The target is a bacterial toxin with the sequence: MKTVLFAPEALNDLDDIWLHIAQDSLFRTDRFIDELRGLCEEKLVLFPKMGGARGYLAEGVLAFPHGSYLIYYRVRQAAVEIIRVMHGSVDVENALP

The starting antibody Fv, whose heavy (HC) and light (LC) chains are each numbered sequentially, is: VH: QVQLVQSGAEVKKPGSSVKVSCKASGGYSIHDVFSWVRQAPGQGLEWMGWIILVTGTTNYAQKFQGRVIITADESSNTAYMELNSLKSEDTAVYYCAKIDFPSIRDPDDDPNLGLTIWGQGTMVTVSS VL: DIVLTQTPLSLPVSLGDQASISCRSSQSSLDSDGDSYYHWYLQKPGQSPKLLIYKVSNRASGVPDRFSGSGSGTDFTLKISRVEAEDLGVYFCSQETEYEFLTFGAGTKLELK

Folding the sequences together gives this model.
Amino acid sequence: MKTVLFAPEALNDLDDIWLHIAQDSLFRTDRFIDELRGLCEEKLVLFPKMGGARGYLAEGVLAFPHGSYLIYYRVRQAAVEIIRVMHGSVDVENALP
Amino acid sequence: QVQLVQSGAEVKKPGSSVKVSCKASGGYSIHDVFSWVRQAPGQGLEWMGWIILVTGTTNYAQKFQGRVIITADESSNTAYMELNSLKSEDTAVYYCAKIDFPSIRDPDDDPNLGLTIWGQGTMVTVSS
Amino acid sequence: DIVLTQTPLSLPVSLGDQASISCRSSQSSLDSDGDSYYHWYLQKPGQSPKLLIYKVSNRASGVPDRFSGSGSGTDFTLKISRVEAEDLGVYFCSQETEYEFLTFGAGTKLELK
Repeated sequence: MKTVLFAPEALNDLDDIWLHIAQDSLFRTDRFIDELRGLCEEKLVLFPKMGGARGYLAEGVLAFPHGSYLIYYRVRQAAVEIIRVMHGSVDVENALP
Repeated sequence: QVQLVQSGAEVKKPGSSVKVSCKASGGYSIHDVFSWVRQAPGQGLEWMGWIILVTGTTNYAQKFQGRVIITADESSNTAYMELNSLKSEDTAVYYCAKIDFPSIRDPDDDPNLGLTIWGQGTMVTVSS
Repeated sequence: DIVLTQTPLSLPVSLGDQASISCRSSQSSLDSDGDSYYHWYLQKPGQSPKLLIYKVSNRASGVPDRFSGSGSGTDFTLKISRVEAEDLGVYFCSQETEYEFLTFGAGTKLELK
């Protein structure tokens, strides 16, 4: 069973998302982050290839939607690595390693 | 260990204002949210409002809307509560408390939204 | 506006007794059939309140396992399996809402007979 690893940049993305949503609702921001982590730990671990291929960004990158955000990730031998989490309107080309 | 240290007791006259400070020591998170709760003598707890330290975003209980101003100074990790147009009914202990949000970086951390860390309280007495 | 009704308001006990405190909300949480944001606090004499139970049934750090929480919908219960002297004080339930109002019950004083 693979584990989920969040890259430092993805954790910073989640902090920014938390603050953004918290301006409207602490309840919603807490729920949104909890649901996103659950999606990664349950669905992406069980079905790692279900995201859309984004190879044009970097080798092996997949993207999966959650709300208005996209979760960018790679499937590793022992882990699903979350690379970035960004609003669907954001140009991620310069942000990926 | 995070501790919340509040300013000292105050005696005020009706119609005046009071400003209570709450300094967090030991650590700081970008998700820090401070809540203000008061307790009149022999009475229960009454929530007044909260502030997100980093952004200064506030939410006030309807009862206090227009009389309470909650502010924060991120550089000193200090929250403030100012209550205006004081009445004798405002005599109470005023607590600051911190909402415990989980670290996003700790996958085992569980969000509880409870007030886990409380200041020692500040007695405000309003009398002529 | 949400009202939390605690019963009883005063609960006389002997040490070693089992104690049970109820909290009933006038309104369930929005978008939830659950009870996720109901908490219990203890205020010992002369002290600040302290979180005991969060999200209905989870014990806060350092809280002994003789404390347990349960409930669903609008009806929530705190139980103490064997009351000790350090458990005396006033217990408050609370509810947080999607509109970020925090509401407290009136309190239940746990005291010796």

All structures and outcomes described here are computed with a structural model, and remain plausible predictions that no measurement has verified.

The first variant carries HC F101V/LC E100G, and its predicted binding is diminished. In the starting design, HC Phe101 in CDR-H3 rests against toxin Trp18 and Leu26, while LC Glu100 in CDR-L3 hydrogen-bonds to toxin Ser25 and the Leu26 backbone. Valine offers less surface and glycine has no side chain, so either could weaken this region. The variant cannot be placed reliably on the toxin, and the starting design remains the parent sequence.

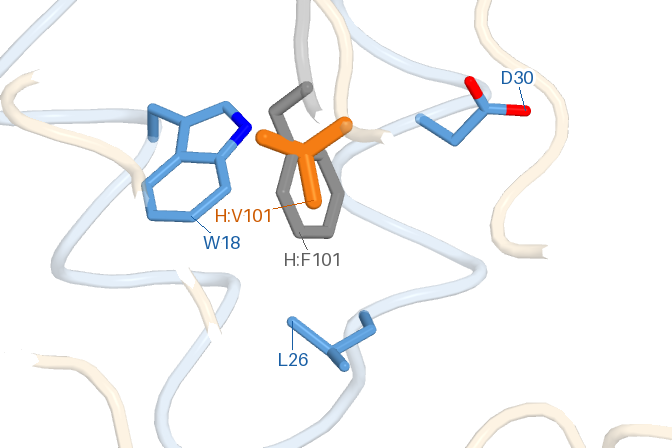
HC F101V is shown with toxin Trp18, Leu26 and Asp30, the old side chain in gray, the new one in orange and toxin residues in blue. These views use one predicted model apiece and draw its polar contacts as dashes; the text goes by what most predictions agree on, which may be fewer bonds.

In this binder, HC T55Y/LC E98W sharply reduces predicted binding. HC Thr55 in CDR-H2 originally grazes toxin Leu19, and LC Glu98 in CDR-L3 lies against toxin Phe27. Both become large aromatics that may not fit, although without a dependable model of the complex, crowding is only a conjecture.

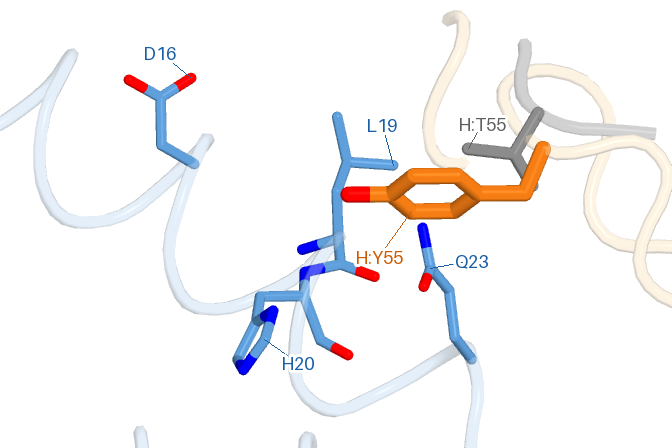
HC T55Y is overlaid on the parent pose beside toxin Asp16, Leu19, His20 and Gln23.

HC H31Y/HC P111H seems not to matter for predicted binding. In CDR-H1, tyrosine reproduces the hydrogen bond of HC His31 to toxin Asp15 and its packing against Trp18, suggesting that either polar aromatic serves. HC His111 in CDR-H3 stays peripheral like the proline, brushing toxin Asp30 and now Asp34. Neither substitution is kept.

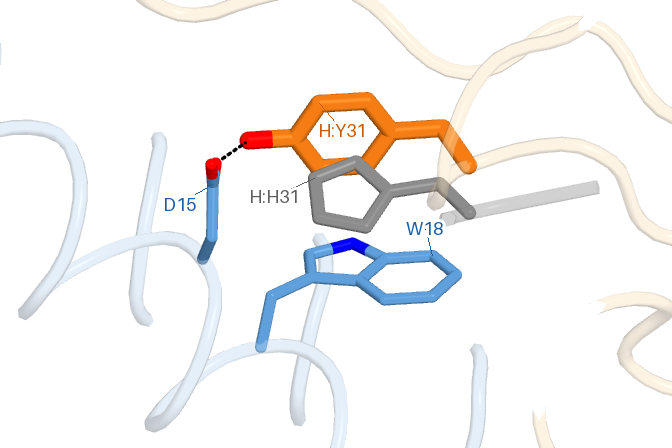
HC H31Y is shown with toxin Asp15 and Trp18.

Introducing HC W50M/LC T97F is expected to lower binding greatly. HC Trp50 in CDR-H2 packs against toxin Leu26, and flexible methionine may be a poor replacement for its broad ring. LC Thr97 in CDR-L3 only skims toxin Phe27 and may lack room to grow. No reliable pose emerges to distinguish these possibilities.

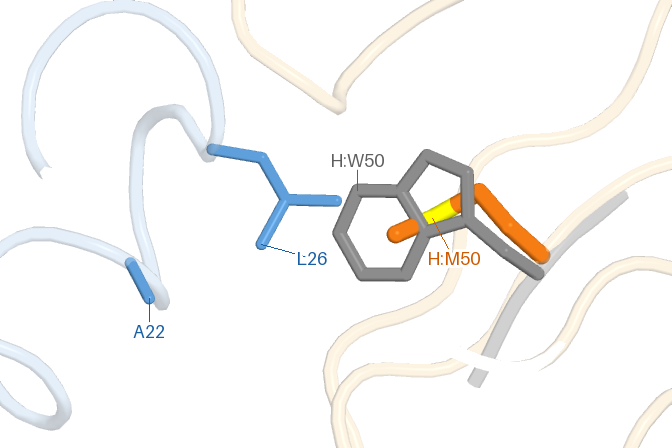
HC W50M is overlaid on the parent pose beside toxin Ala22 and Leu26.

Introduced into the parent sequence, HC F101V/LC Y99K produces a gain in predicted binding, and both substitutions are carried forward. HC Val101 keeps the contact with toxin Trp18 but gives up Leu26, while HC His31 gains packing against toxin Leu19 and HC Pro102 against toxin Asp30. LC position 99, in CDR-L3, has no persistent toxin contact before or after. Since HC F101V also occurs in the first variant, the opposite outcomes point to the accompanying LC substitutions and do not show whether valine itself helps.

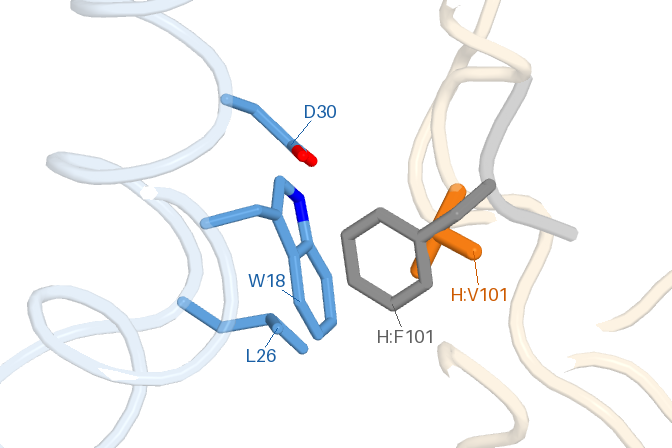
HC F101V is shown with toxin Trp18, Leu26 and Asp30.

The modelled interaction between the toxin and the HC R105K/HC L113T variant suffers badly. In CDR-H3 of the parent sequence, HC Arg105 lies against toxin Leu11, hydrogen-bonds to Asn12 and forms a salt bridge with Asp15, while HC Leu113 covers toxin Leu26 and Phe27. Lysine keeps the charge but lacks arginine's planar array of donors, and threonine offers less hydrophobic surface than leucine. Either might explain why no credible complex is obtained.

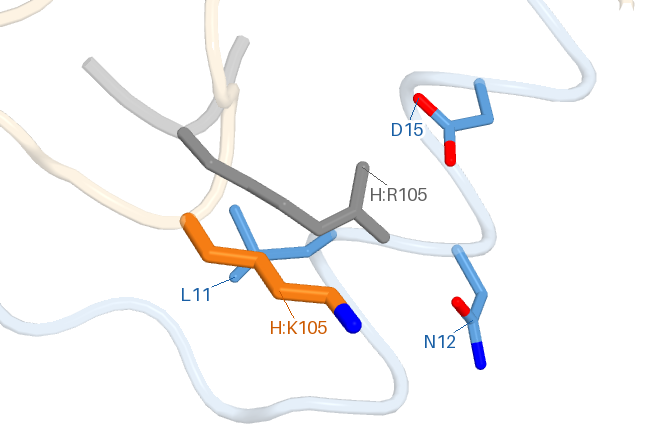
HC R105K is shown with toxin Leu11, Asn12 and Asp15.

In the HC L113E/LC E96L variant, predicted binding is greatly diminished. HC Glu113 replaces packing against toxin Leu26 and Phe27 with a negative charge close to Asp30, which probably repels it. LC Leu96 in CDR-L3 contacts toxin Phe27, as the glutamate does. Elsewhere, HC Arg105 loses its hydrogen bond to toxin Asn12 and LC Phe101 leaves toxin Leu26, losses that renewed LC Glu100 contacts apparently cannot offset.

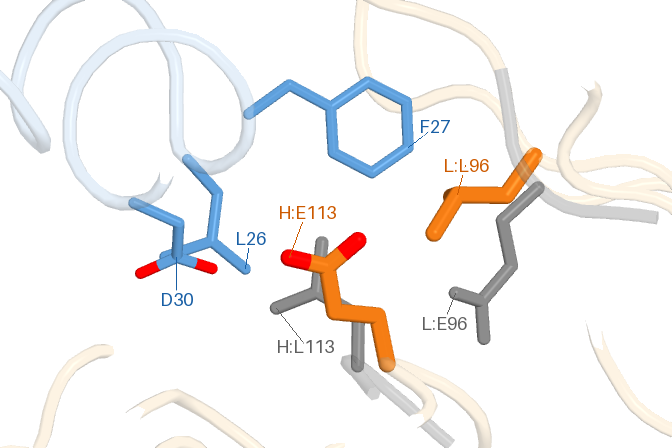
HC L113E/LC E96L is shown with toxin Leu26, Phe27 and Asp30.

In this binder, HC I30P/LC Y37G strongly reduces computed binding. HC Ile30 in CDR-H1 sits against toxin Asp15 and Leu19, which proline scarcely reaches. In CDR-L1, glycine removes the ring that LC Tyr37 sets against toxin Phe27. LC Asp31 picks up contact with that residue, but LC Glu98 loses it. Thinner packing at two separate sites is a likely cause, and both substitutions could also alter loop shape.

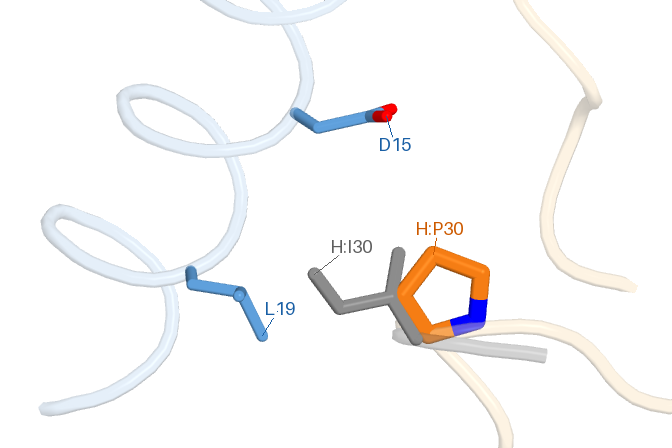
HC I30P is shown with toxin Asp15 and Leu19.

HC P102K/HC T116D seems to help binding in the model, and this variant becomes the parent sequence. Where HC Pro102 only rests against toxin Asp30, HC Lys102 makes a backbone hydrogen bond to it, extends along Asp30, Ile33 and Asp34, and forms a salt bridge with Asp34. Lysine supplies a backbone NH and a positive charge, both absent from proline and both suited to this acidic stretch of helix. A contact between HC Thr57 and toxin Gln23 is lost. HC position 116, also in CDR-H3, makes no stable contact in either form, so lysine is the likelier contributor, though it is not tested alone.

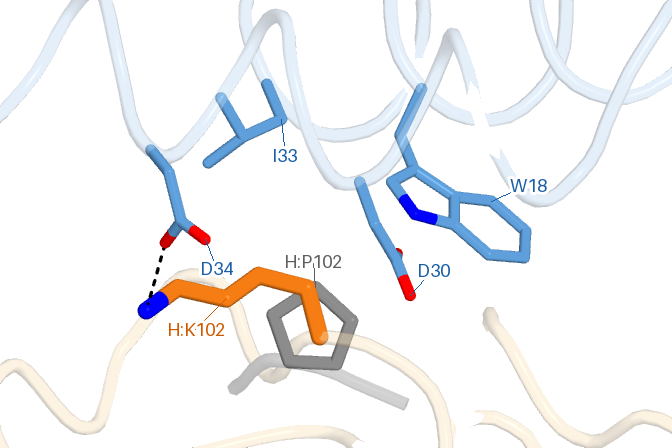
HC P102K is shown with toxin Trp18, Asp30, Ile33 and Asp34.

Introducing HC D100R/LC L30V is predicted to leave binding intact. HC position 100 in CDR-H3 has only marginal contact with toxin Asp30 whichever charge it bears, and LC position 30 in CDR-L1 stays out of the interface. The charge reversal creates no salt bridge, which may be why it brings no gain. The parent sequence is retained.

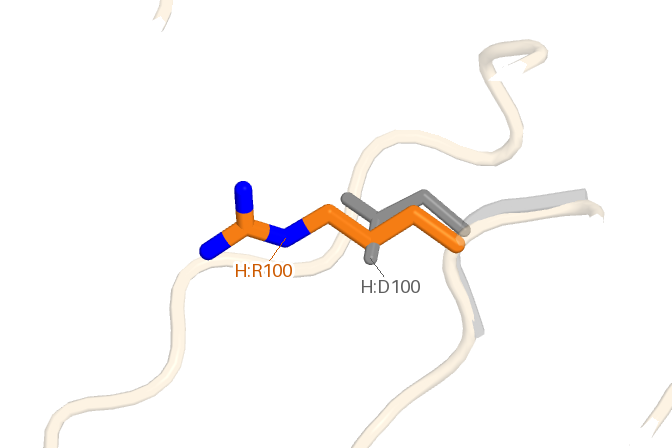
HC D100R is shown, with no toxin residue near enough to be drawn.

Introduced into the parent sequence, HC I99R/HC D100R produces a large loss in predicted binding. HC Ile99 in CDR-H3 hardly meets toxin Leu26, whereas HC Arg99 forms a salt bridge with toxin Asp30. However, HC Lys102 loses its backbone hydrogen bond and packing with that same aspartate, and HC Leu113 leaves toxin Leu26. HC Arg100 makes no lasting contact and is tolerated in the preceding variant, so suspicion falls on HC Arg99, whose salt bridge appears to displace more useful interactions.

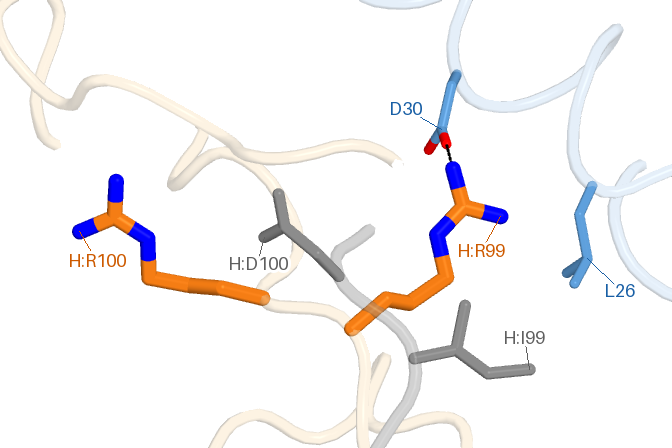
HC I99R/HC D100R is shown with toxin Leu26 and Asp30.

The predicted interaction between the toxin and the HC T55L/LC F101M variant suffers severely. HC Leu55 keeps the packing against toxin Leu19 that threonine now provides and adds Gln23. In CDR-L3, however, methionine retains neither contact of LC Phe101 with toxin Leu26 and Phe27. LC Glu98 also releases toxin Ser25 and Phe27, while LC Glu100 takes up hydrogen bonds nearby. Loss of the aromatic packing is a plausible cause, although a cost at HC position 55 cannot be excluded.

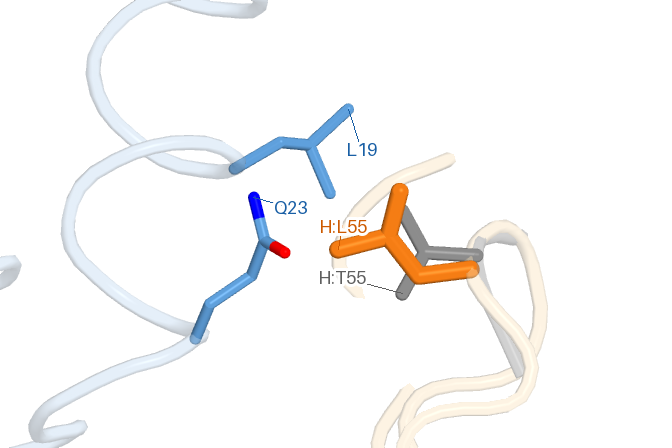
HC T55L is shown with toxin Leu19 and Gln23.

With HC P111L/LC S32D, computed binding is much diminished. HC Leu111 turns a glancing contact into packing against toxin Asp30 and Asp34, but HC Lys102 loses its packing with toxin Asp30 and Ile33, and HC Thr55 leaves toxin Leu19. In CDR-L1, LC Asp32 just reaches toxin Arg31, which serine does not, while LC Asp33 comes close to the like charge of toxin Glu35. Competition with the lysine and charge repulsion may both contribute.

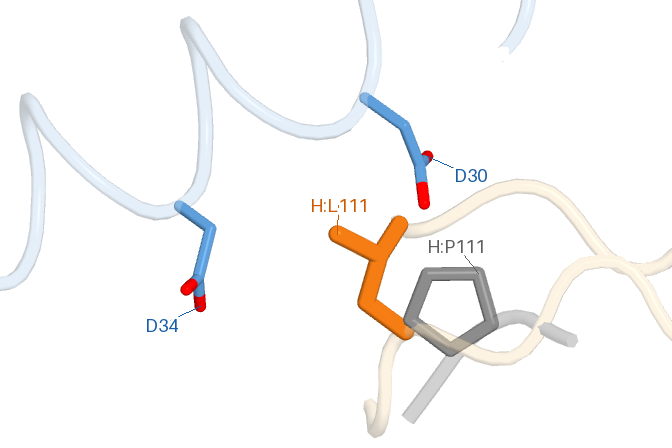
HC P111L is shown with toxin Asp30 and Asp34.

In this binder, HC I99F/LC D33M reduces predicted binding. HC Phe99 loses the faint contact of isoleucine with toxin Leu26, and LC Met33 lies against toxin Arg31 just as aspartate does. These contacts explain little, though removing a negative charge beside an arginine could be unfavorable.

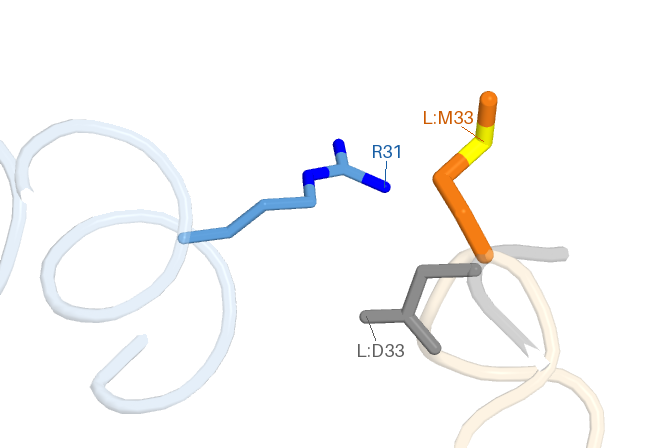
LC D33M is shown with toxin Arg31.

HC R105T/LC S32A seems to hurt predicted binding greatly. The short, neutral HC Thr105 keeps none of arginine's interactions with toxin Leu11, Asn12 and Asp15. LC position 32 has no consistent contact as serine or alanine, so the missing arginine is the more probable cause, in agreement with the earlier variant containing HC R105K.

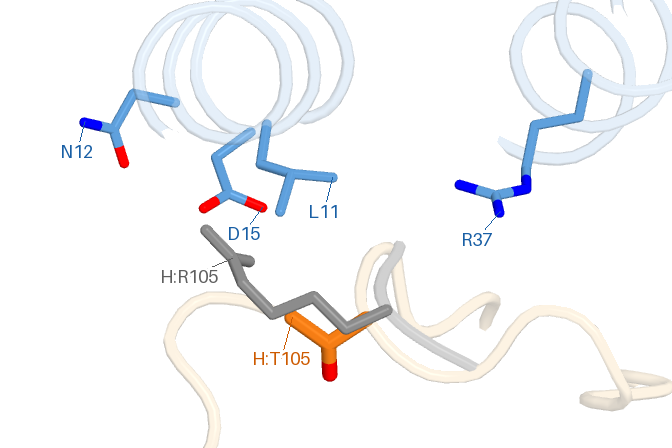
HC R105T is shown with toxin Leu11, Asn12, Asp15 and Arg37.

Introducing HC T55M/LC S32F is expected to lower binding steeply. HC Thr55 packs against toxin Leu19 and LC Ser32 lies clear of the toxin, but their larger replacements yield no trustworthy pose, leaving the cause unresolved. Tyrosine, leucine and methionine at HC position 55 all accompany large losses, which hints at a preference for a small residue, although each comes with another substitution.

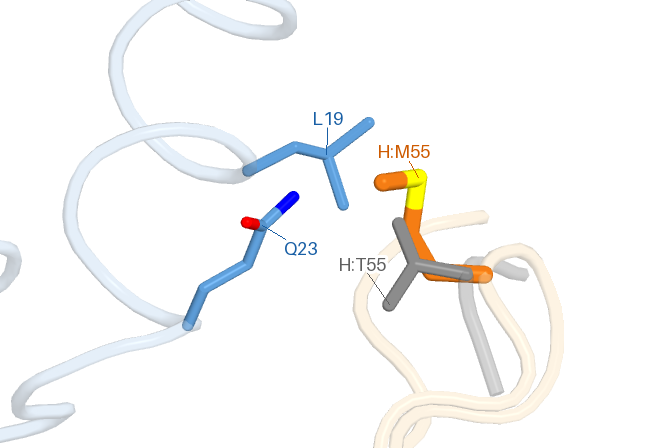
HC T55M is shown with toxin Leu19 and Gln23.

Introduced into the parent sequence, HC L113K/LC E98S produces a large loss in modelled binding. HC Lys113 abandons toxin Leu26 and Phe27, while LC Ser98 still touches toxin Phe27 but lacks glutamate's hydrogen bond to Ser25. Despite some new packing elsewhere, HC Thr55 and HC Val101 lose their contacts, HC Lys102 loses its backbone hydrogen bond, and HC Asp110 approaches the like-charged toxin Asp34. Together with the threonine and glutamate variants, this suggests that HC position 113 needs a hydrophobic side chain.

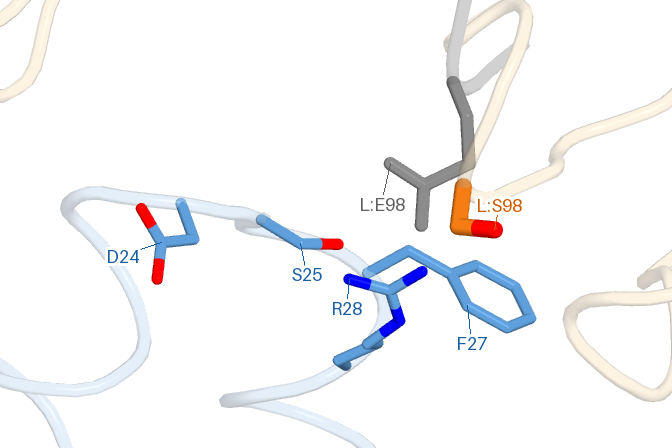
LC E98S is shown with toxin Asp24, Ser25, Phe27 and Arg28.

The best design overall carries HC F101V/HC P102K/HC T116D/LC Y99K. It is predicted to bind far better than the starting design, with moderate confidence in the modelled interface, and its sequence is: VH: QVQLVQSGAEVKKPGSSVKVSCKASGGYSIHDVFSWVRQAPGQGLEWMGWIILVTGTTNYAQKFQGRVIITADESSNTAYMELNSLKSEDTAVYYCAKIDVKSIRDPDDDPNLGLDIWGQGTMVTVSS VL: DIVLTQTPLSLPVSLGDQASISCRSSQSSLDSDGDSYYHWYLQKPGQSPKLLIYKVSNRASGVPDRFSGSGSGTDFTLKISRVEAEDLGVYFCSQETEKEFLTFGAGTKLELK

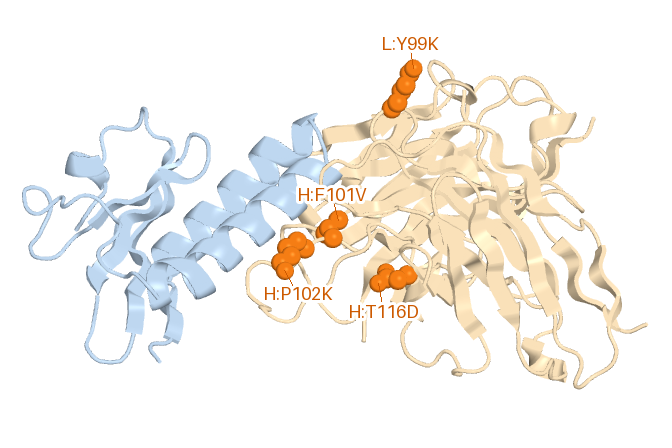
The final complex is shown with the toxin in pale blue, the binder in pale orange and the side chains that differ from the start as orange spheres.

The predictions favor a binder that surrounds toxin Leu26 and Phe27 with hydrophobic and aromatic side chains, here HC Val33, HC Trp50, HC Leu113, LC Tyr37 and LC Phe101, with LC Glu98 hydrogen-bonding to the adjacent toxin Ser25. Along the toxin helix from Leu11 to Leu19, they favor arginine at HC position 105 to engage Asn12 and Asp15, a polar aromatic at HC position 31, and packing from HC Ile30, HC Thr55, HC Val101 and HC Ile104. The acidic toxin residues Asp30 and Asp34 appear best met by lysine at HC position 102, which combines a backbone donor, aliphatic length and positive charge.

The same predictions argue against polar or charged residues at HC position 113, replacing HC Arg105 or the aromatics around toxin Leu26 and Phe27, enlarging HC positions 55 and 99, and bringing carboxylates near toxin Asp30, Asp34 or Glu35. New contacts with toxin Asp30 appear unprofitable when they displace HC Lys102. Because every variant combines two substitutions, these preferences are inferences, and they are firmest where different replacements at one position agree.